# Reading a nanobody's interface with a RelE/StbE toxin

A lysine on one of the target's helices stands at the centre of this site, with the starting nanobody's CDR3 loop wrapped around it. The target is an addiction module toxin of the RelE/StbE family from Cytophagales, and the sequence may cover just one domain. Every structure and outcome here is a prediction, untested by experiment.

Target sequence: MNLYKITITRSASKELKKLPRKVNNQLIPLIKGLAIDPRPASSSKLRGNNQYWRIRSGNYRIIYSIDDHVQIIDIIKIGHRKDVYRD

Starting nanobody: QVQLVESGGGLVQTGGSLRLSCAASGRTFSRFIMGWFRQAPGKEREFVSSISSNDGSTFYANSVKGRFTISRDNAKNTVYLQMNSLKAEDTAVYYCAATLIRGDVIGDGNLYMYWGQGTQVTVSS

Predicted starting complex, target first:
């Protein structure tokens, strides 16, 4: 059993707080689940970046990285699919 | 899975002190951020304090800063809340909680993964 620590970046935490409560309640269980399973079935690796993964949930995305060596997940970005890929 | 059991609640006079304990079961206690939350009747559950897993950093709600002290003993799988200079507004059910999620969201109860059943603290005049 691998328990990963999860860090949410300041930017991602701000985006999570802005989301409608229903969407927030939809996404939080997915974030918690990463501590137990960093690569759930709903996830996929992003093209062009070997470090970043994505969970899709409706029109929303969670962008995160996995470091298996130290068992840490960084939640980088959370948002609507139209917005989440903009820097 | 983690089970959390609070103890040490009770009735205390204004100005008094009380020490809460939270015993954790499970193998990975030292990895968790531990927190205390409280809920007064008719109010939303609110953040009280947290203590980090890695460096022992502590955070406090403004309403308790200077009066409450959180600490942890990883050898005993226990977190404590020393409550001094108690006020009537501290009356609540106090909950212990644990999470592996860190960042400036520590005060957000929705991001805590495991919760105790609560212990009642009553502060009387």
């Amino acid at each position: 059993m691998n328990l990963y620590k999860i860090t949410i970046t300041r930017s991602a935490s701000k985006e999570l707080k802005k989301l409608p409560r229903k969407v927030n309640n939809q996404l939080i269980p997915l974030i918690k689940g990463l501590a137990i399973d960093p690569r759930p079935a709903s996830s996929s690796k992003l093209r062009g970046n070997n470090q970043y993964w994505r969970i899709r949930s409706g029109n929303y995305r969670i962008i995160y990285s996995i470091d298996d060596h130290v068992q840490i997940i960084d939640i980088i970005k959370i948002g609507h699919r139209k917005d989440v890929y903009r820097d | 899975q983690v089970q959390l059991v609070e103890s040490g609640g009770g009735l205390v006079q204004t100005g008094g002190s009380l020490r809460l304990s939270c015993a954790a079961s499970g193998r990975t206690f030292s990895r968790f951020i531990m927190g205390w939350f409280r809920q007064a009747p008719g109010k939303e559950r609110e953040f009280v304090s947290s203590i980090s897993s890695n460096d022992g950093s502590t955070f406090y709600a403004n309403s308790v800063k200077g009066r409450f002290t959180i600490s942890r003993d990883n050898a005993k799988n226990t977190v404590y809340l020393q409550m001094n200079s108690l006020k009537a507004e501290d009356t609540a059910v106090y909950y212990c909680a644990a999470t592996l999620i860190r960042g400036d969201v520590i005060g957000d109860g929705n991001l805590y993964m495991y919760w105790g059943q609560g212990t009642q603290v009553t502060v009387s005049s």

Numbering runs sequentially along each chain, without an antibody scheme. That central lysine is the target's Lys32. Nearby, the nanobody's CDR3 pairs backbone to backbone with a target strand at Ile6 and Ile8, while CDR1 reaches the target's Leu3. Each round mutates the template, meaning the best nanobody so far.

## 1. Positions 54 and 102

What happens when we change asparagine 54 to serine and arginine 102 to glutamate? The pair is predicted to boost binding, and it becomes the template.

In CDR3, Arg102 holds a positive charge near the target's Lys5. Glu102 turns that repulsion into a salt bridge, keeping the backbone hydrogen bonds to Ile6 and Ile8 but giving up packing on Thr7. In CDR2, either residue 54 only grazes Lys5. The nanobody's Ser53 gains a hydrogen bond to that lysine, and its Thr28 slips off the target's Leu3. Charge reversal is the likelier cause, though neither mutation is tested alone.

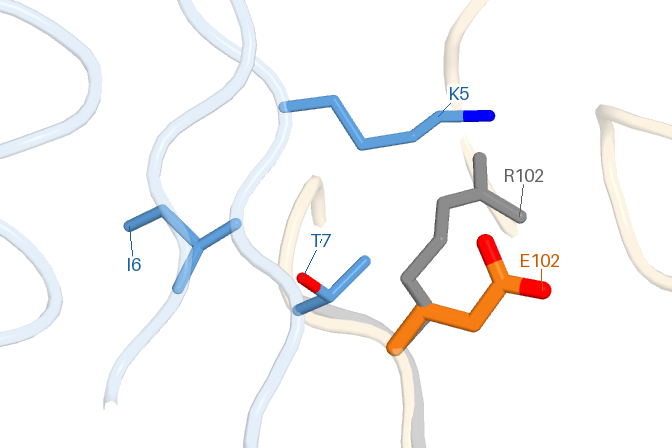
Arginine 102 to glutamate beside the target's Lys5, Ile6 and Thr7, with the old side chain gray, the new one orange and target residues blue. In every panel, a dashed line is a polar contact in that particular model; a bond that most other predictions lack is treated as absent in the text.

## 2. Positions 100 and 101

How does CDR3 take leucine 100 to isoleucine together with isoleucine 101 to phenylalanine? The variant scores far below the template.

Leu100 rests on the target's Leu3 and bonds to the Ile6 backbone, while Ile101 nestles against Ile6, Ile8 and Lys32. The variant has no reliable placement on the target. Both replacements are hydrophobic, so shape may be the trouble, whether the shifted branch or the bulky ring.

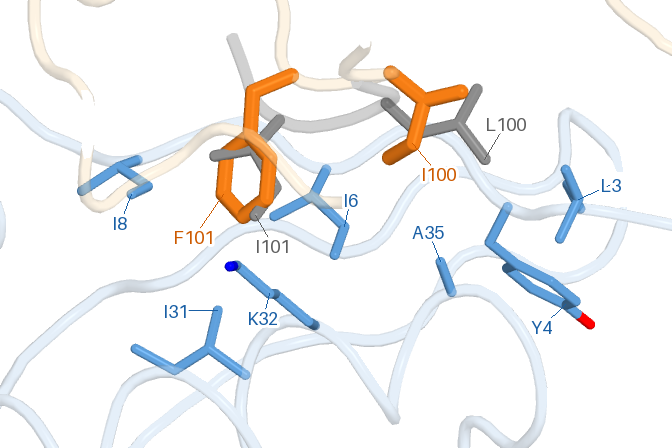
Leucine 100 to isoleucine and isoleucine 101 to phenylalanine, near the target's Leu3, Ile6, Ile8 and Lys32.

## 3. Position 54

Does serine 54 to phenylalanine make a difference? The two designs score about level, so serine stays.

The ring, like the serine, only brushes the target's Lys5. This CDR2 position seems to offer a hydrophobic side chain little to lie against.

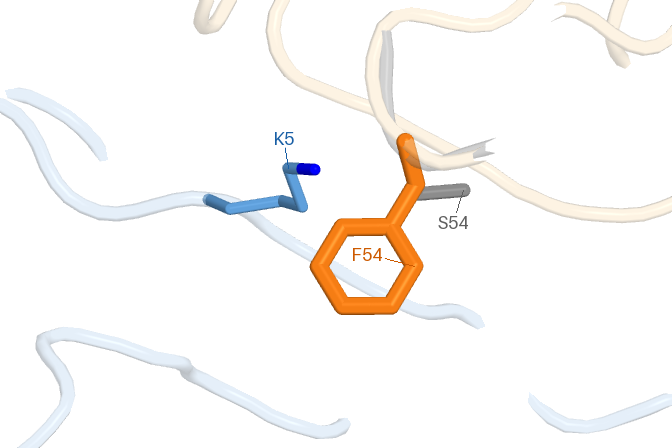
Serine 54 to phenylalanine beside the target's Lys5.

## 4. Positions 103 and 112

What about glycine 103 to leucine with tyrosine 112 to serine, both in CDR3? This is a much poorer predicted binder, and it is dropped.

In the template, Gly103 skims the target's Ile8, and the Tyr112 backbone hydrogen-bonds to Lys32. The variant cannot be positioned with confidence. Leucine may crowd a spot that suits glycine, or the loop may need the tyrosine ring.

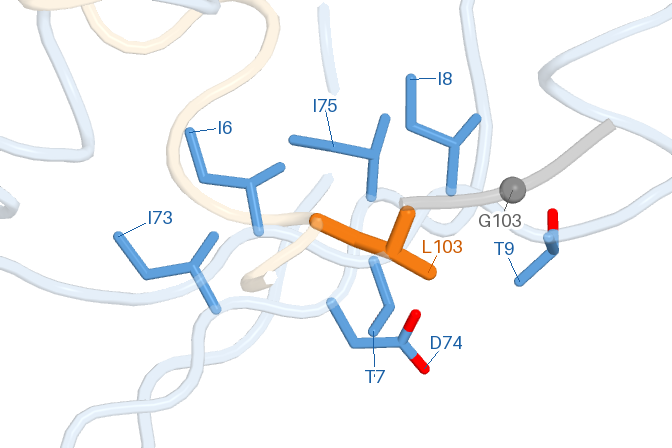
Glycine 103 to leucine, overlaid on the template's pose near the target's Thr7, Ile8 and Thr9.

## 5. Position 112

And tyrosine 112 to arginine on its own? It comes out far behind in the prediction.

Again no dependable complex emerges. Tyr112 bonds to the target's Lys32 through its backbone, which arginine could also do, so that contact does not explain the loss. Since the serine variant also fares badly, the ring may help shape CDR3. Arginine could add repulsion from Lys32 as well.

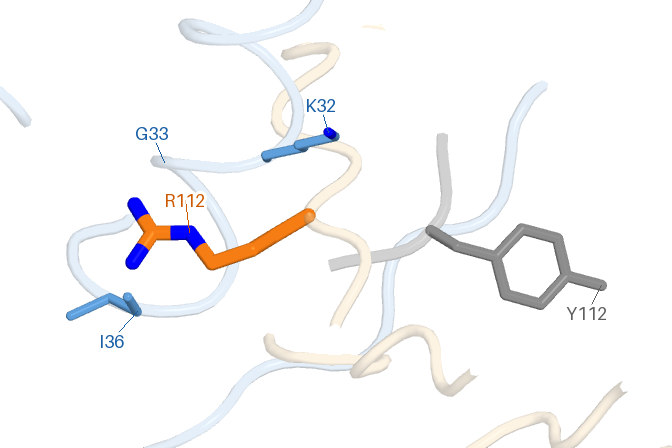
Tyrosine 112 to arginine, overlaid on the template's pose beside the target's Lys32, Gly33 and Ile36.

## 6. Position 32

What does phenylalanine 32 to tryptophan do in the nanobody's CDR1? Predicted binding is essentially unchanged, and the template stands.

Either ring makes only glancing contact with the target's Leu3, so the extra surface appears to go unused. Elsewhere, the backbone of the nanobody's Asp104 picks up a hydrogen bond to the target's Lys17, with no evident benefit.

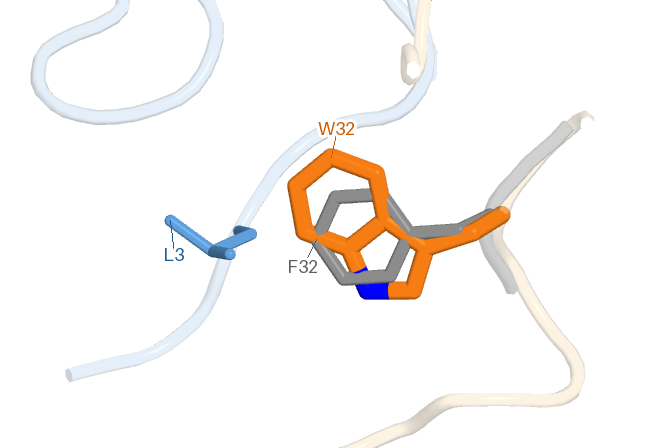
Phenylalanine 32 to tryptophan near the target's Leu3.

## 7. Positions 31 and 101

Suppose we change arginine 31 to asparagine and isoleucine 101 to proline? The result is far inferior by the score.

In the template, Arg31 of CDR1 hydrogen-bonds to the target's backbone at Leu3 and Gln71, and Ile101 lies against Ile6, Ile8 and Lys32. The variant's placement is uncertain. Proline is a natural suspect, since it could distort the backbone between the strand-pairing residues 100 and 102, but the mutations cannot be separated.

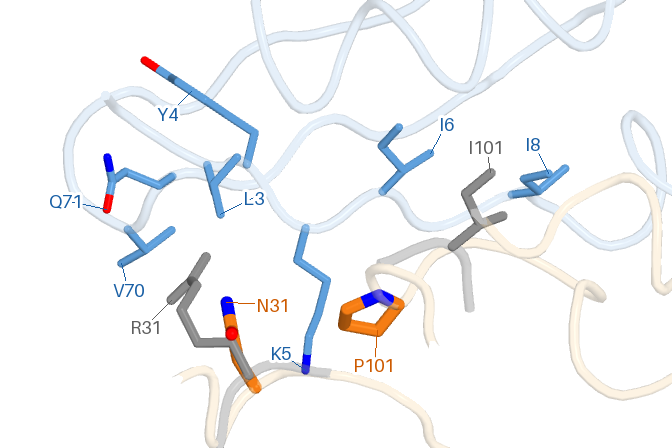
Arginine 31 to asparagine and isoleucine 101 to proline, overlaid on the template's pose near the target's Leu3, Ile6, Ile8 and Gln71.

## 8. Positions 53 and 101

How do serine 53 to histidine and isoleucine 101 to leucine fare? Together they are predicted to diminish binding sharply.

His53 loses the serine's hydrogen bond to the target's Lys5. Leu101 keeps Ile6 but trades Ile8 and Lys32 for Ile31. The nanobody's Asp104 also exchanges its salt bridge with the target's Arg10 for a hydrogen bond to Ser13. Position 101 may need isoleucine's branch close to the backbone, a shape that favors strands, though histidine could share the blame.

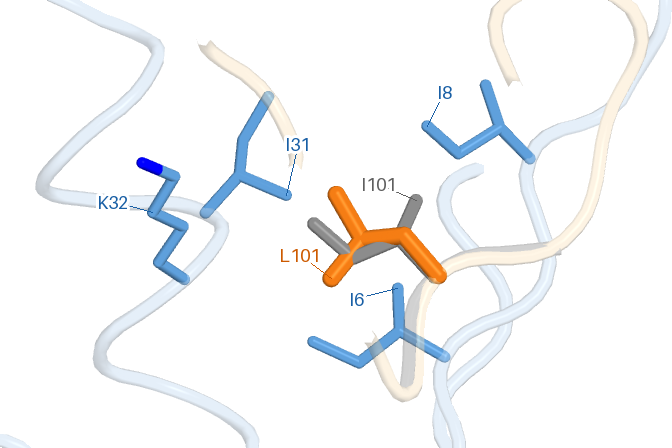
Isoleucine 101 to leucine among the target's Ile6, Ile8, Ile31 and Lys32.

## 9. Position 113

What follows from methionine 113 to tyrosine, late in CDR3? The variant comes out ahead in the prediction and is the new template.

Met113 simply leans on the target's Lys32. Tyr113 keeps that contact, extends it to Ala35 and hydrogen-bonds to the Lys32 backbone. Tyrosine plausibly suits this helix because its ring covers nonpolar surface while its hydroxyl finds a polar partner. The nanobody's Asn110 also gains packing on the target's Ile28, and its Asp104 a backbone hydrogen bond to Lys17.

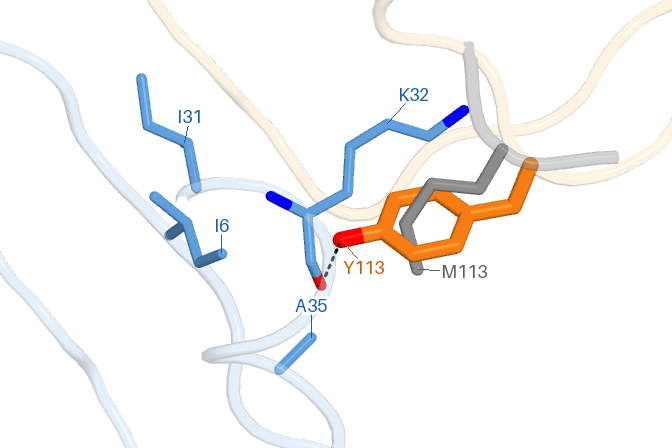
Methionine 113 to tyrosine beside the target's Ile6, Ile31, Lys32 and Ala35.

## 10. Positions 31 and 53

Where do arginine 31 to threonine and serine 53 to glycine leave us? The prediction hardly moves, and neither is kept.

Arg31 now only skirts the target's Leu3, Lys5 and Gln71, and Ser53 hydrogen-bonds to Lys5. Neither replacement holds a lasting contact. The nanobody's Ser54 takes over the bond to Lys5, which may offset the loss.

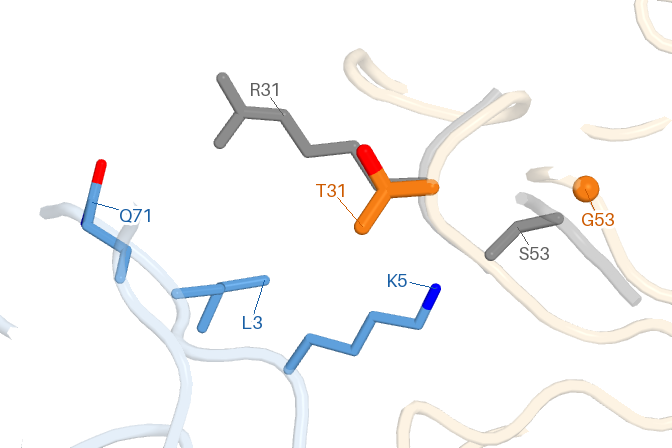
Arginine 31 to threonine and serine 53 to glycine, near the target's Leu3, Lys5 and Gln71.

## 11. Positions 31 and 111

What of arginine 31 to leucine with leucine 111 to phenylalanine? This is a better predicted binder, and both mutations enter the template.

In CDR3, Leu111 packs only on the target's Ile28, whereas Phe111 spans Ile8, Leu16 and Ile28, a hydrophobic patch between strand and helices. Leu31, like the arginine, stays marginal, just brushing Lys5. The nanobody's Val105 shifts from the target's Ser13 to Ile8, and its Asp104 lets go of Lys17. Fuller coverage of the patch is the likely explanation, although removing a positive charge near Lys5 could help too.

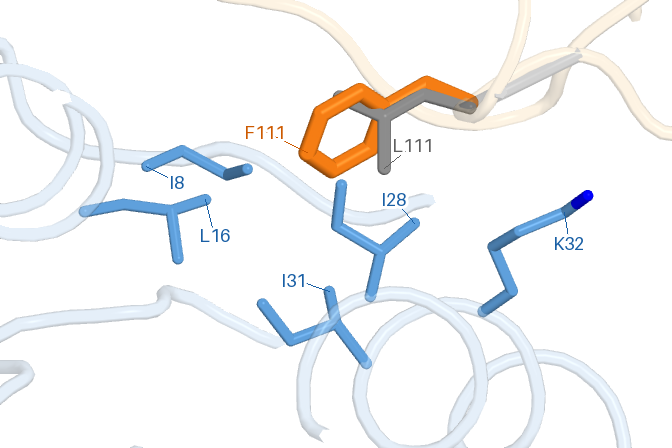
Leucine 111 to phenylalanine among the target's Ile8, Leu16, Ile28, Ile31 and Lys32.

## 12. Positions 32 and 113

What if the nanobody takes phenylalanine 32 to tryptophan along with tyrosine 113 to aspartate? The pair scores below the template.

Trp32 again only grazes the target's Leu3. Asp113 loses the tyrosine's packing and hydrogen bond and scarcely reaches the target's Lys32, so the opposite charges make no salt bridge. Tryptophan alone is neutral in round 6, which points to aspartate as the cause.

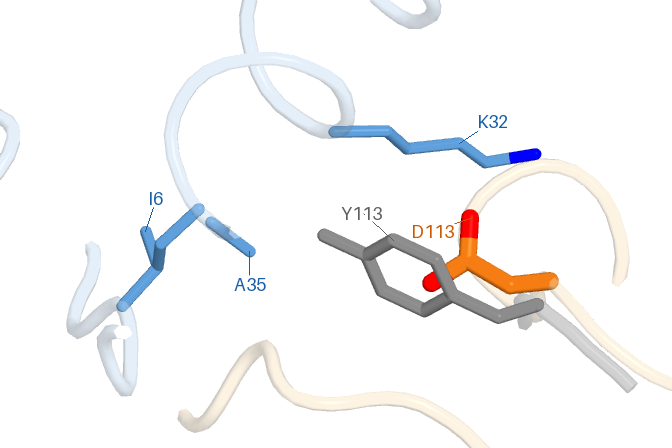
Tyrosine 113 to aspartate near the target's Ile6, Lys32 and Ala35.

## 13. Position 113

How does tyrosine 113 to arginine compare? It is predicted to diminish binding, so tyrosine remains.

Arg113 preserves the hydrogen bond to the target's Lys32 backbone but loses the packing on Lys32 and Ala35. The bond alone is apparently not enough, and a positive charge beside a lysine may be a further cost.

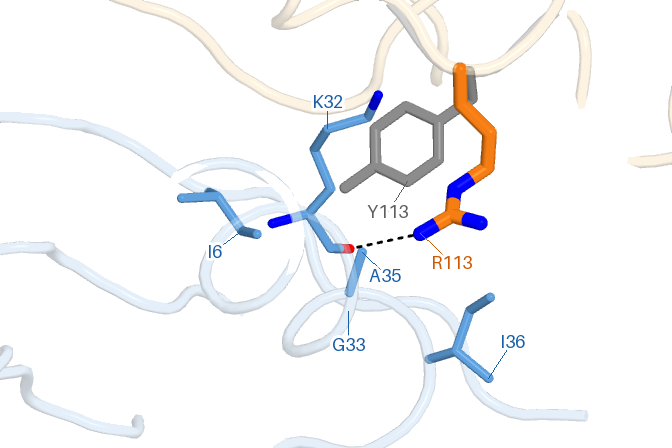
Tyrosine 113 to arginine beside the target's Lys32, Gly33, Ala35 and Ile36.

## 14. Positions 101 and 111

What comes of isoleucine 101 to valine plus phenylalanine 111 to tryptophan? The variant is on a par with the template by the score and is not adopted.

Val101 holds the target's Ile6 and Ile8 but gives up Lys32. Trp111 keeps the phenylalanine's contacts and adds Ile31 and Lys32, so the larger ring may fill the space that valine vacates. The nanobody's Asp104 swaps its salt bridge with the target's Arg10 for a hydrogen bond to Ser13. That swap alone is therefore unlikely to explain round 8.

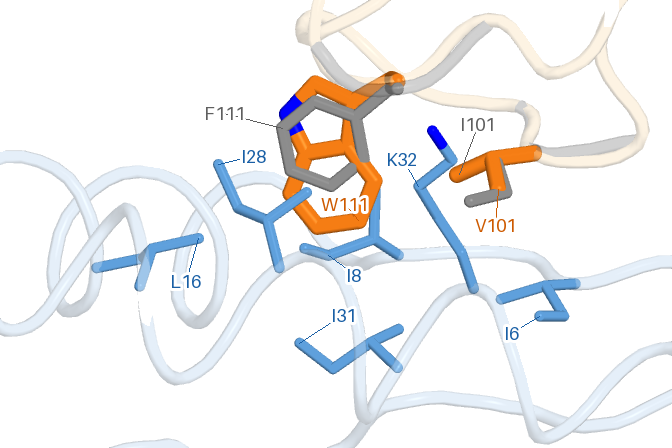
Isoleucine 101 to valine and phenylalanine 111 to tryptophan, among the target's Ile6, Ile8, Leu16, Ile28, Ile31 and Lys32.

## 15. Positions 100 and 113

What is the effect of leucine 100 to serine with tyrosine 113 to methionine? The combination is inferior by the score.

Ser100 keeps the backbone pairing with the target's Ile6, but replaces leucine's packing on Leu3 and Ala35 with a hydrogen bond to the Tyr4 backbone. Met113 lies on Lys32 and Ala35 without tyrosine's hydrogen bond. The nanobody's Phe32 settles on Leu3, and its Glu102, whose salt bridge is absent in the current template, regains it and packs on Lys5. Its Ser53 and Asp104 lose their bonds to the target's Lys5 and Arg10, respectively. Round 9 suggests methionine accounts for part of the drop.

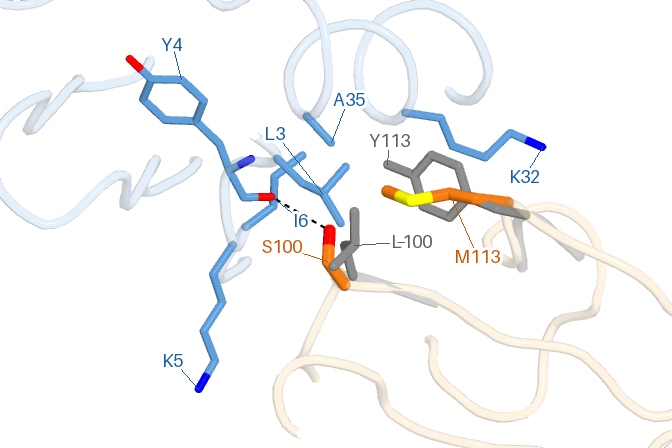
Leucine 100 to serine and tyrosine 113 to methionine, near the target's Leu3, Tyr4, Ile6, Lys32 and Ala35.

## 16. Position 54

Does serine 54 to glutamate shift the prediction? It comes out about even, and serine is retained.

Where serine only brushes the target's Lys5, Glu54 packs against it and forms a salt bridge. Meanwhile the nanobody's Tyr113 loses its packing on the target's Ala35. The changes may cancel, or a salt bridge at the rim may be worth little in competition with water.

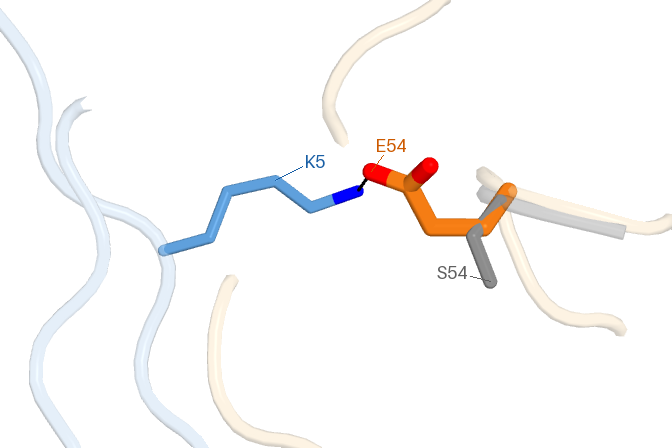
Serine 54 to glutamate beside the target's Lys5.

## 17. Positions 28 and 112

What about threonine 28 to methionine with tyrosine 112 to tryptophan? The variant is a comparable predicted binder, and the template is unchanged.

Met28 in CDR1 rests on the target's Leu3, as threonine does in this template, and Trp112 keeps the backbone hydrogen bond to Lys32. Set beside the serine and arginine variants, this suggests that position 112 needs an aromatic ring, perhaps to support the loop.

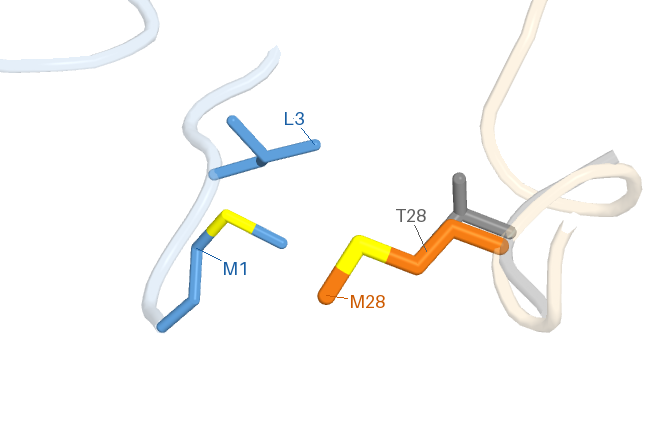
Threonine 28 to methionine beside the target's Met1 and Leu3.

## 18. Positions 102 and 111

What happens with glutamate 102 to arginine and phenylalanine 111 to leucine? The pair scores far below the template.

Glu102 pairs with the target's backbone at Ile6 and Ile8, and Phe111 covers Ile8, Leu16 and Ile28. The variant finds no trustworthy arrangement. Renewed repulsion from Lys5 and thinner hydrophobic packing may both contribute. Yet the starting nanobody carries both residues and does form a modelled interface, so the contacts do not fully explain the size of the fall.

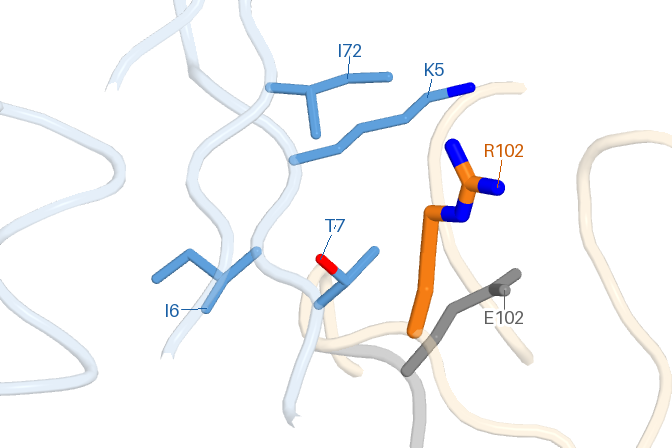
Glutamate 102 to arginine near the target's Lys5, Ile6, Thr7 and Ile72.

## 19. Positions 100 and 111

How does leucine 100 to serine fare alongside phenylalanine 111 to tyrosine? The variant comes out far behind in the prediction.

Ser100 again trades packing on the target's Leu3 and Ala35 for a bond to the Tyr4 backbone. Tyr111 keeps Leu16 and Ile28 but loses Ile8, perhaps because its hydroxyl is awkward in a hydrophobic patch. As in round 15, the nanobody's Phe32 gains Leu3, its Glu102 engages Lys5 and its Ser53 releases that lysine. Its Tyr113 also loses the bond to the target's Lys32 backbone. Both Ser100 variants lose ground, but neither isolates that mutation.

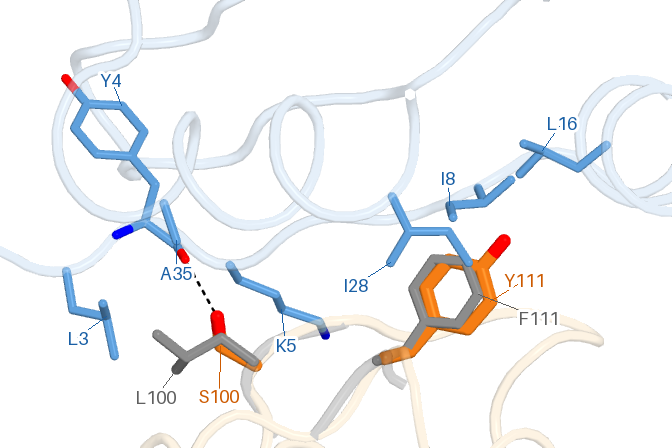
Leucine 100 to serine and phenylalanine 111 to tyrosine, near the target's Leu3, Tyr4, Ile8, Leu16, Ile28 and Ala35.

## What the target wants

The best design is the template from round 11, which carries Leu31, Ser54, Glu102, Phe111 and Tyr113 in place of the starting residues. It is a far better predicted binder than the start, and its interface is modelled with confidence.

Final nanobody: QVQLVESGGGLVQTGGSLRLSCAASGRTFSLFIMGWFRQAPGKEREFVSSISSSDGSTFYANSVKGRFTISRDNAKNTVYLQMNSLKAEDTAVYYCAATLIEGDVIGDGNFYYYWGQGTQVTVSS

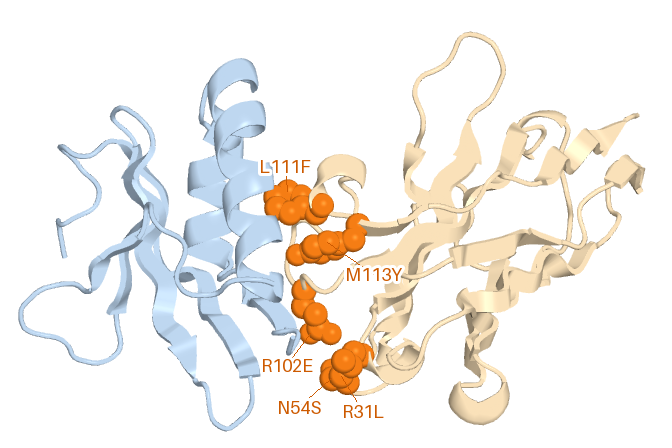
The whole final complex, with the target pale blue, the nanobody pale orange and the side chains that differ from the start as orange spheres.

The predictions favor an interface carried by CDR3. Nanobody positions 100 and 102 pair with the target's strand at Ile6 and Ile8. Leucine suits 100, where it covers the target's Leu3 and Ala35, and isoleucine suits 101. At 102, glutamate appears preferable to a positive charge near the target's Lys5, even though the final model lacks that salt bridge.

Against the helices, the predictions favor aromatic side chains. Phenylalanine at 111 covers the target's Ile8, Leu16 and Ile28, and tryptophan does about as well when paired with valine at 101. Position 112 accepts tyrosine or tryptophan. Tyrosine at 113 supplies both packing and a hydrogen bond at the target's Lys32. Nanobody positions 28, 31, 32 and 54 look more forgiving.

The predictions argue against arginine at 112 and either charge at 113. With less certainty, because these mutations come in pairs, they also discourage serine at 100 or 112, phenylalanine, proline or leucine at 101, leucine at 103 and tyrosine at 111.